# Editing a minibinder against a Bifurcata C-type lectin domain

The target is a C-type lectin domain-containing protein from Bifurcata.

Target sequence: MMGRVAYFSLCLFDILLFSTFPEAEASICARNWLQNQRNCSAYFDTKMTWHQAEIECQSYGRGAHLASILSEAEANLLAHHISSHQQIPNNVWIGLHDPRGNRRWRWSDESVYNFQAWNQSQPNISRRSKYCVELLLSTGFKKWKNALCRKPNTYICKYQL

Starting binder: MSEEARERLRALLRARPDYVRDVLEELDDEEGYSPEELRNYVRFMKAILGLRGMPDEEFVRIFREVRAAL

Structure prediction before any mutation:
């Protein structure tokens, strides 16, 4: 038993030694992406519809999508990041949407929808076509409003290491 | 606020007519924002543009001047 464990452990150690550069590269975010633990985020100051922005996020690879926001701490970090990088003031697309128009909000990255930061009186469900979610400049990007998915906004992408 | 800062804002906005329209539509949406939220919208715009010293009324007026000239 000890001999097999030692052999297996030696093989794992040898693999780790040979993979030092790839492993180090895999443990950090791409250049110019903000790291928060295992999350990598990037703000883009180009206006797109929600669906165009989602496609653009995915084009960066690594499983990137429009950003999910899963805690108040993450919300505050992303709001500060956007405020630091935005050059022309605008609301910002995030990955929350209602793809079936049935009042079931879903993250495009398939994260569990538990955390909520809707602005007061939001979401406005009396208007049936507002199926996408934006961060509000008027709240320092901390609160959410549903909006028409064809509205042009800047956007923030996220992937996990 | 200096005349130079006002002219920089005008130049920025003249280069972006769609942006000026979109901002004014957001500000004028009666169902969109409370009065406090509108003040914060303008405040945050001024912060990002480096125009905190410009009065809110003057800032909004310049948007409307540029819009009217388009």
């Amino acid at each position: 038993m000890m001999g097999r464990v030692a052999y297996f452990s030696l093989c794992l150690f040898d693999i780790l030694l040979f993979s030092t550069f790839p492993e180090a590269e895999a443990s950090i975010c791409a250049r110019n992406w903000l790291q928060n633990q295992r999350n990598c985020s990037a703000y883009f100051d180009t206006k797109m519809t929600w669906h165009q922005a989602e496609i653009e996020c995915q084009s960066y690879g690594r499983g990137a999508h429009l950003a999910s926001i899963l805690s108040e701490a993450e919300a505050n970090l992303l709001a500060h990041h956007i405020s630091s990088h935005q050059q022309i003031p605008n609301n910002v697309w995030i990955g929350l949407h209602d793809p079936r128009g049935n009042r079931r909000w879903r993250w495009s990255d398939e994260s569990v929808y538990n955390f909520q930061a809707w602005n007061q009186s939001q979401p406005n469900i009396s208007r049936r076509s507002k199926y996408c979610v934006e961060l509000l400049l008027s709240t320092g990007f901390k609160k959410w409003k549903n909006a028409l998915c064809r509205k042009p906004n800047t956007y923030i992408c996220k992937y996990q290491l | 606020m200096s005349e130079e800062a006002r002219e920089r804002l005008r130049a920025l906005l003249r280069a972006r007519p769609d942006y000026v329209r979109d901002v004014l539509e957001e500000l004028d949406d009666e169902e969109g924002y409370s009065p406090e939220e509108l003040r914060n919208y303008v405040r945050f715009m001024k912060a990002i543009l480096g125009l905190r010293g410009m009065p809110d009324e003057e800032f909004v007026r310049i948007f409307r001047e540029v819009r009217a000239a388009l």

All structures and binding effects here come from computation, and none should be taken as an experimental result.

## The target's Leu137 and Pro89 loops

Would changing the binder's arginine 16 to histidine and phenylalanine 44 to asparagine make predicted binding worse or better? Better. In a binder loop, His16 gives up the arginine's contact with target Ile88. On helix 3, Phe44 lies across the target's Leu137 to Gly140, whereas Asn44 touches only Leu137 and hydrogen bonds to its backbone. A small amide may suit this loop, though the step cannot separate the edits. Both enter the current lead, the design each new step builds on and is compared with.

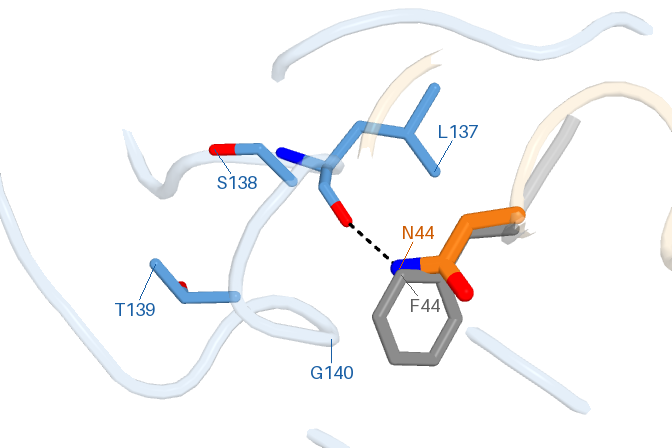
Phenylalanine 44 to asparagine beside target Leu137 to Gly140, with the old side chain gray, the new one orange and target residues blue. Only one of the repeated predictions is pictured each time, with dashes for its possible hydrogen bonds; only those that persist from model to model count as bonds in the text.

Is predicted binding preserved with tyrosine 19 to phenylalanine and leucine 49 to tryptophan? No, it falls sharply. Phe19, on helix 2, still rests against target Ile88 and Pro89, but without a hydroxyl it cannot hydrogen bond to the Pro89 backbone. Trp49, on helix 3, keeps its Pro89 contact and adds a bond to the target's Gln87 backbone, yet the pair is dropped.

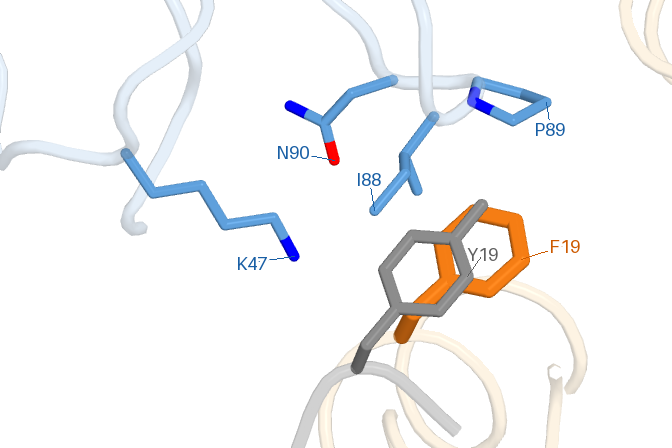
Tyrosine 19 to phenylalanine near target Ile88 and Pro89.

If tyrosine 33 to leucine and asparagine 40 to glutamate went in, would the modelled complex be more or less stable? Much less stable. The binder's loop residue 33 loses its hydrogen bond to target Asn91, and Glu40 on helix 3 only grazes target Ser138. Binder Glu26 also loses its links to Asn91 and Lys151, suggesting a wider polar network is disturbed.

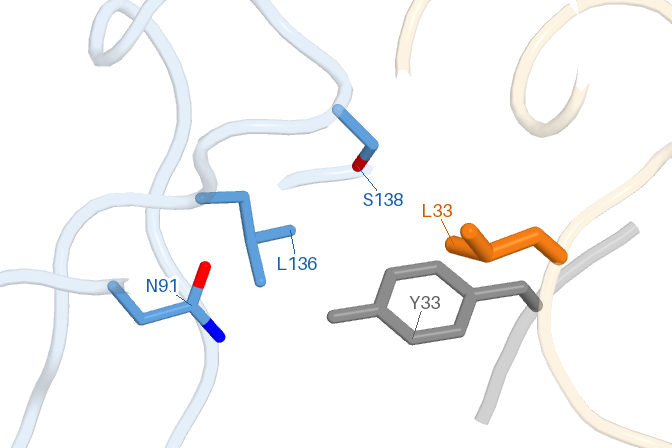
Tyrosine 33 to leucine among target Asn91, Leu136 and Ser138.

Would tyrosine 19 to tryptophan with asparagine 40 to glycine make expected binding worse or better? Worse. Trp19 keeps both the packing and the bond to target Pro89, but Gly40 has no side chain to lay against Ser138, and binder Asp22 loses its salt bridge to Lys47. Either the larger ring or the helix-loosening glycine could be responsible.

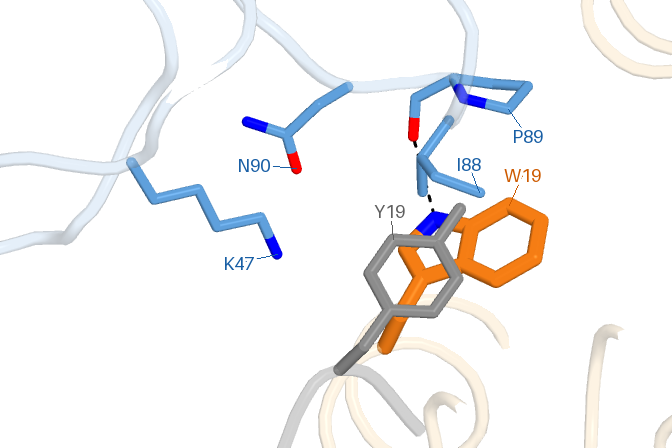
Tyrosine 19 to tryptophan near target Lys47, Ile88 and Pro89.

Does predicted binding survive tyrosine 19 to arginine and glutamate 37 to lysine? No, it is greatly reduced. Arg19 still bonds to the target's Pro89 backbone but trades packing on Ile88 and Pro89 for Asn90. On helix 3, Lys37 loses the glutamate's hydrogen bond to target Asn119. Added positive charge may also be unwelcome on a target surface bearing several lysines.

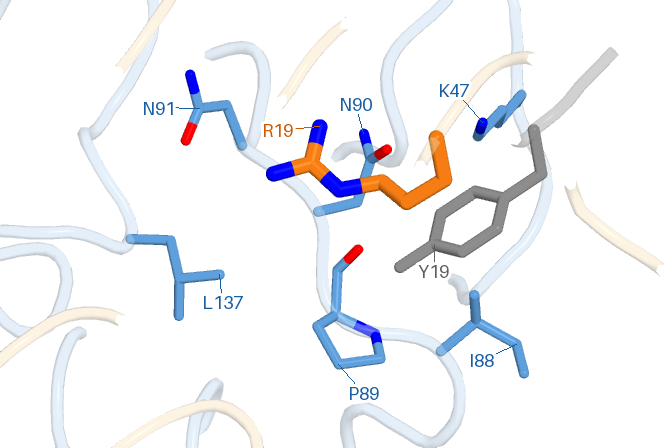
Tyrosine 19 to arginine near target Ile88, Pro89 and Asn90.

## The faces of helices 2 and 3

With aspartate 22 to alanine and lysine 46 to glutamate, is the computed complex more or less stable? Far less stable, and no reliable binding arrangement emerges. Alanine removes helix 2's salt bridge to target Lys47, while Lys46 on helix 3 has no lasting target contact to lose. The bridge is the likelier cause, although the charge reversal could affect the binder itself.

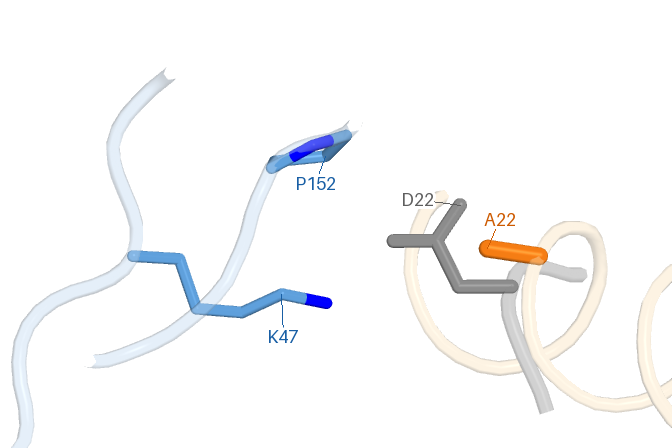
Aspartate 22 to alanine, overlaid on the earlier design's pose, near target Lys47 and Pro152.

Would tyrosine 19 to phenylalanine, now with asparagine 40 to phenylalanine, worsen or improve predicted binding? It worsens it greatly. The bond to the target's Pro89 backbone disappears again, Phe40 scarcely meets Ser138, and binder Glu26 loses Asn91 and Lys151. Two large losses with Phe19 suggest the hydroxyl matters, though neither isolates it.

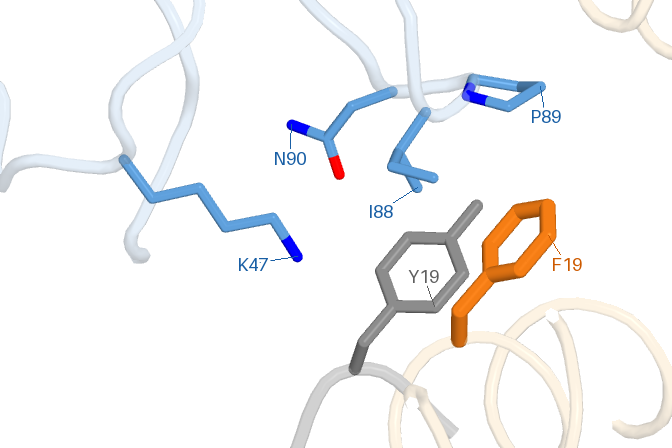
Tyrosine 19 to phenylalanine among target Lys47, Ile88, Pro89 and Asn90.

Is modelled binding preserved with asparagine 40 to leucine and tyrosine 41 to serine? No, it drops steeply. Leu40 keeps contact with target Ser138, but Ser41 hardly reaches Leu137 and Ser138, which the tyrosine covers. Removing that ring probably leaves a gap between helix 3 and the target loop.

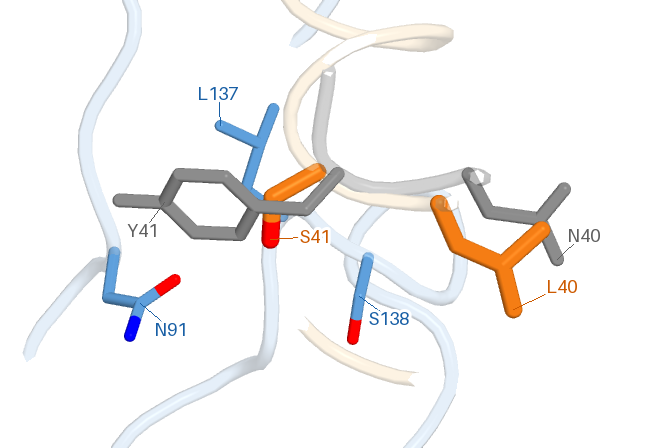
Asparagine 40 to leucine and tyrosine 41 to serine beside target Leu137 and Ser138.

If leucine 49 to isoleucine and aspartate 56 to asparagine went in, would the predicted complex be more or less stable? More stable. Ile49 sits against target Pro89 as the leucine does, and position 56, on helix 4, makes no persistent target contact in either form. The contacts do not explain the gain. Both edits join the current lead.

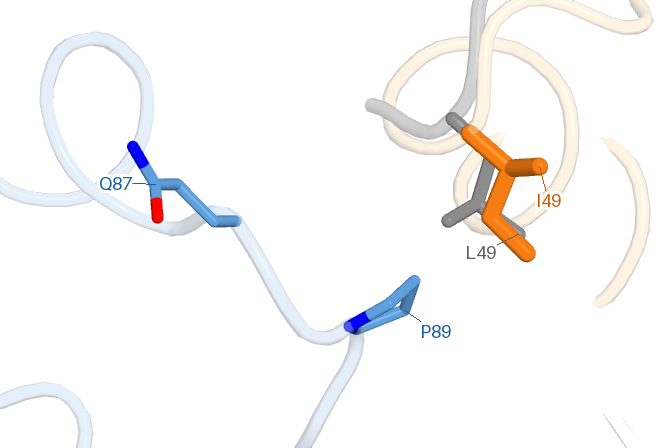
Leucine 49 to isoleucine near target Gln87 and Pro89.

Would tyrosine 41 to leucine alone make expected binding worse or better? Worse. Leu41 still touches target Leu137 and Ser138, but elsewhere the binder loses links from Glu26 to Asn91, Asp29 to Lys145 and Glu31 to Lys130. The broad ring may hold the binder at an angle that lets those pairs form.

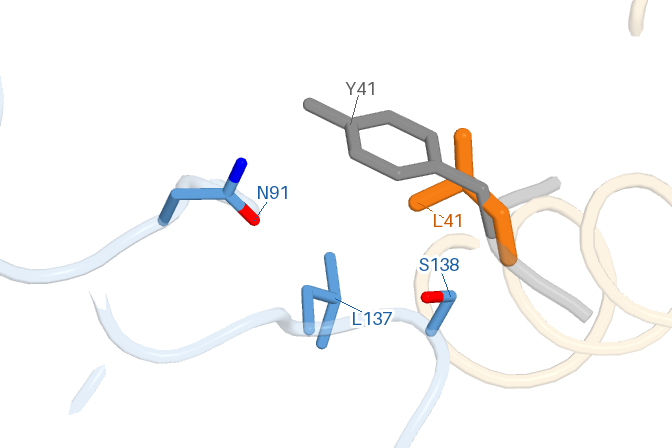
Tyrosine 41 to leucine near target Asn91, Leu137 and Ser138.

## Around binder position 44

Is predicted binding preserved with glutamate 26 to alanine and asparagine 44 to lysine? No, it falls so far that the binder has no dependable placement. Ala26, on helix 2, cannot make the glutamate's bonds to target Asn91 and Lys151, while Lys44 replaces the amide that bonds to Leu137. Either loss could be decisive.

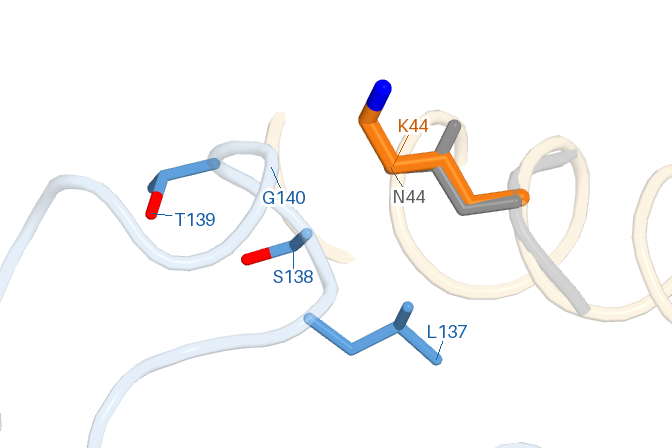
Asparagine 44 to lysine beside target Leu137 to Gly140.

With asparagine 44 to methionine and isoleucine 49 to tryptophan, is the modelled complex more or less stable? About equally stable, so the current lead stays. Met44 touches target Leu137 without the backbone bond, while Trp49 keeps Pro89 and gains a bond to the Gln87 backbone. The changes may offset each other. Since Trp49 is tolerated here, Phe19 looks more responsible for their earlier joint loss.

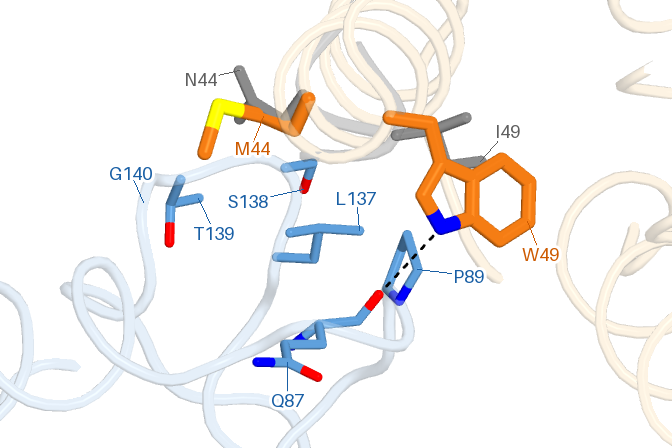
Asparagine 44 to methionine and isoleucine 49 to tryptophan near target Leu137, Gln87 and Pro89.

Would asparagine 44 to glutamine make computed binding worse or better? Worse. Gln44 still packs against target Leu137, but the backbone hydrogen bond is gone, and a new bridge from binder Glu26 to Lys145 does not compensate. One extra methylene probably puts the amide out of position.

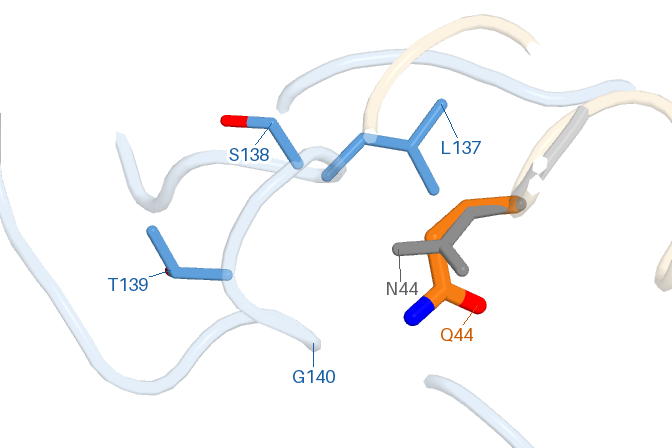
Asparagine 44 to glutamine beside target Leu137 to Gly140.

Is predicted binding preserved with asparagine 40 to histidine? Yes, essentially preserved. His40 rests on target Ser138 just as the asparagine does, and binder Glu26 picks up Lys145. This site seems to accept another modest polar side chain, but the current lead keeps Asn40.

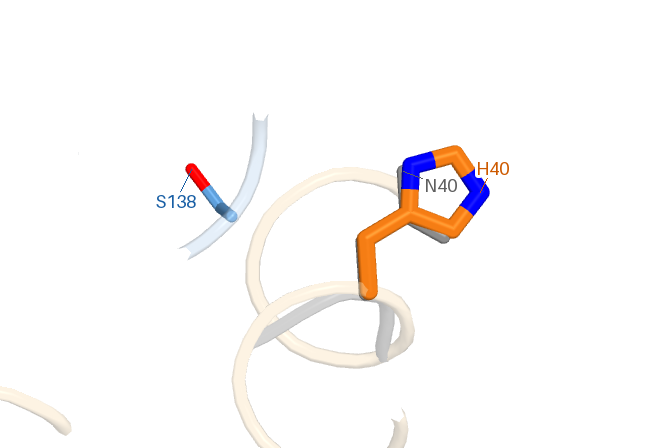
Asparagine 40 to histidine beside target Ser138.

## Acidic side chains and the Leu137 loop

If glutamate 37 to aspartate and asparagine 44 to glutamate went in, would the expected complex be more or less stable? Much less stable. Asp37 retains the hydrogen bond to target Asn119, while Glu44 touches Leu137 without bonding to its backbone. A carboxylate cannot donate a hydrogen bond as an amide can, and is costly to shield from water.

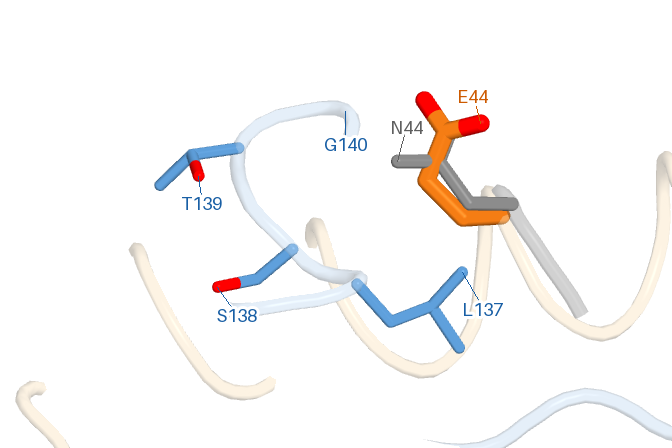
Asparagine 44 to glutamate beside target Leu137 to Gly140.

Would glutamate 37 to aspartate by itself make predicted binding worse or better? Better, and it joins the current lead. The bond to target Asn119 persists, and binder Glu26 and Tyr33 both gain contact with Lys145, although Glu31 loses Lys130. The shorter side chain may let this region settle closer. The result also points to Glu44 as the cause of the previous step's loss.

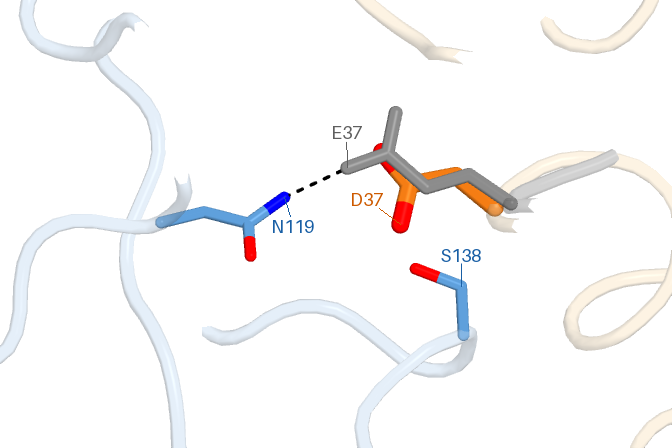
Glutamate 37 to aspartate near target Asn119 and Ser138.

Is modelled binding preserved with glutamate 26 to aspartate and glutamate 31 to aspartate? No, it is reduced. Asp26 keeps target Asn91 and Lys151 but no longer reaches Lys145, and remains near the like-charged Glu134. In the binder's loop, Asp31 keeps the salt bridge to Arg127. Lost reach at position 26 is a plausible cause, though the edits are not separated.

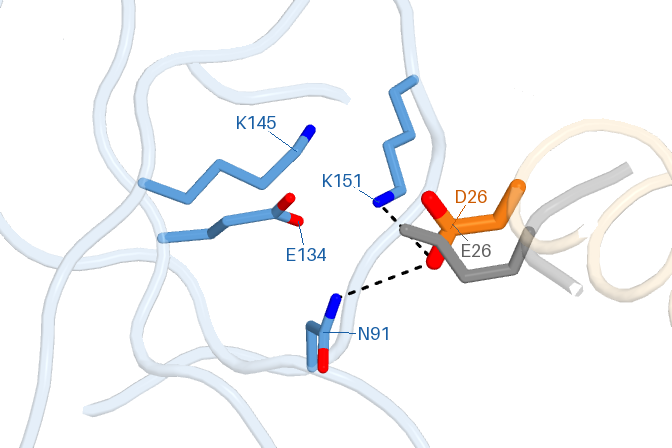
Glutamate 26 to aspartate among target Asn91, Glu134, Lys145 and Lys151.

With asparagine 40 to histidine and asparagine 44 to leucine, is the predicted complex more or less stable? Far less stable, with no trustworthy docking position. His40 alone makes little difference in an earlier step, so suspicion falls on Leu44. It cannot hydrogen bond to the target's Leu137 backbone, and its branched shape may fit less easily than flexible methionine.

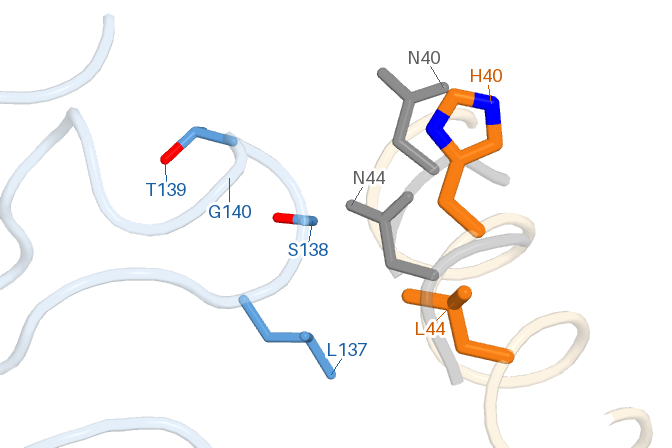
Asparagine 40 to histidine and asparagine 44 to leucine beside target Leu137 to Gly140.

## The whole interface

The best design carries His16, Asp37, Asn44, Ile49 and Asn56. It is predicted to bind far better than the starting binder, with a confidently modelled interface.

Final binder: MSEEARERLRALLRAHPDYVRDVLEELDDEEGYSPEDLRNYVRNMKAIIGLRGMPNEEFVRIFREVRAAL

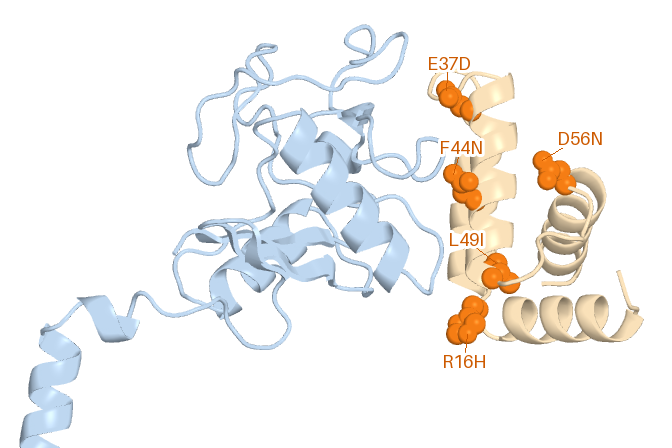
The final complex, with the target pale blue, the binder pale orange and side chains that differ from the start as orange spheres.

What does this target want from a binder? Around its Ile88 and Pro89, the predictions favor a tyrosine at binder position 19 that both packs and hydrogen bonds, with nonpolar support from Met45, Ile48 and Ile49. Along its Leu137 loop, they favor the ring of Tyr41, a modest polar residue at 40 and a short amide at 44 that reaches the backbone.

Around these sit binder acids: Asp22 for target Lys47, the longer Glu26 for Lys145 and Lys151, Asp29 for Lys145, Glu31 for Arg127 and the shorter Asp37 for Asn119. Binder Tyr33 adds a bond to Asn91.

The predictions disfavor shrinking Tyr41 and putting glutamine or glutamate at 44, and probably leucine or lysine there too. On the weaker evidence of paired edits, they also argue against replacing Tyr19 or Tyr33 and against removing or reversing the interface's negative charges.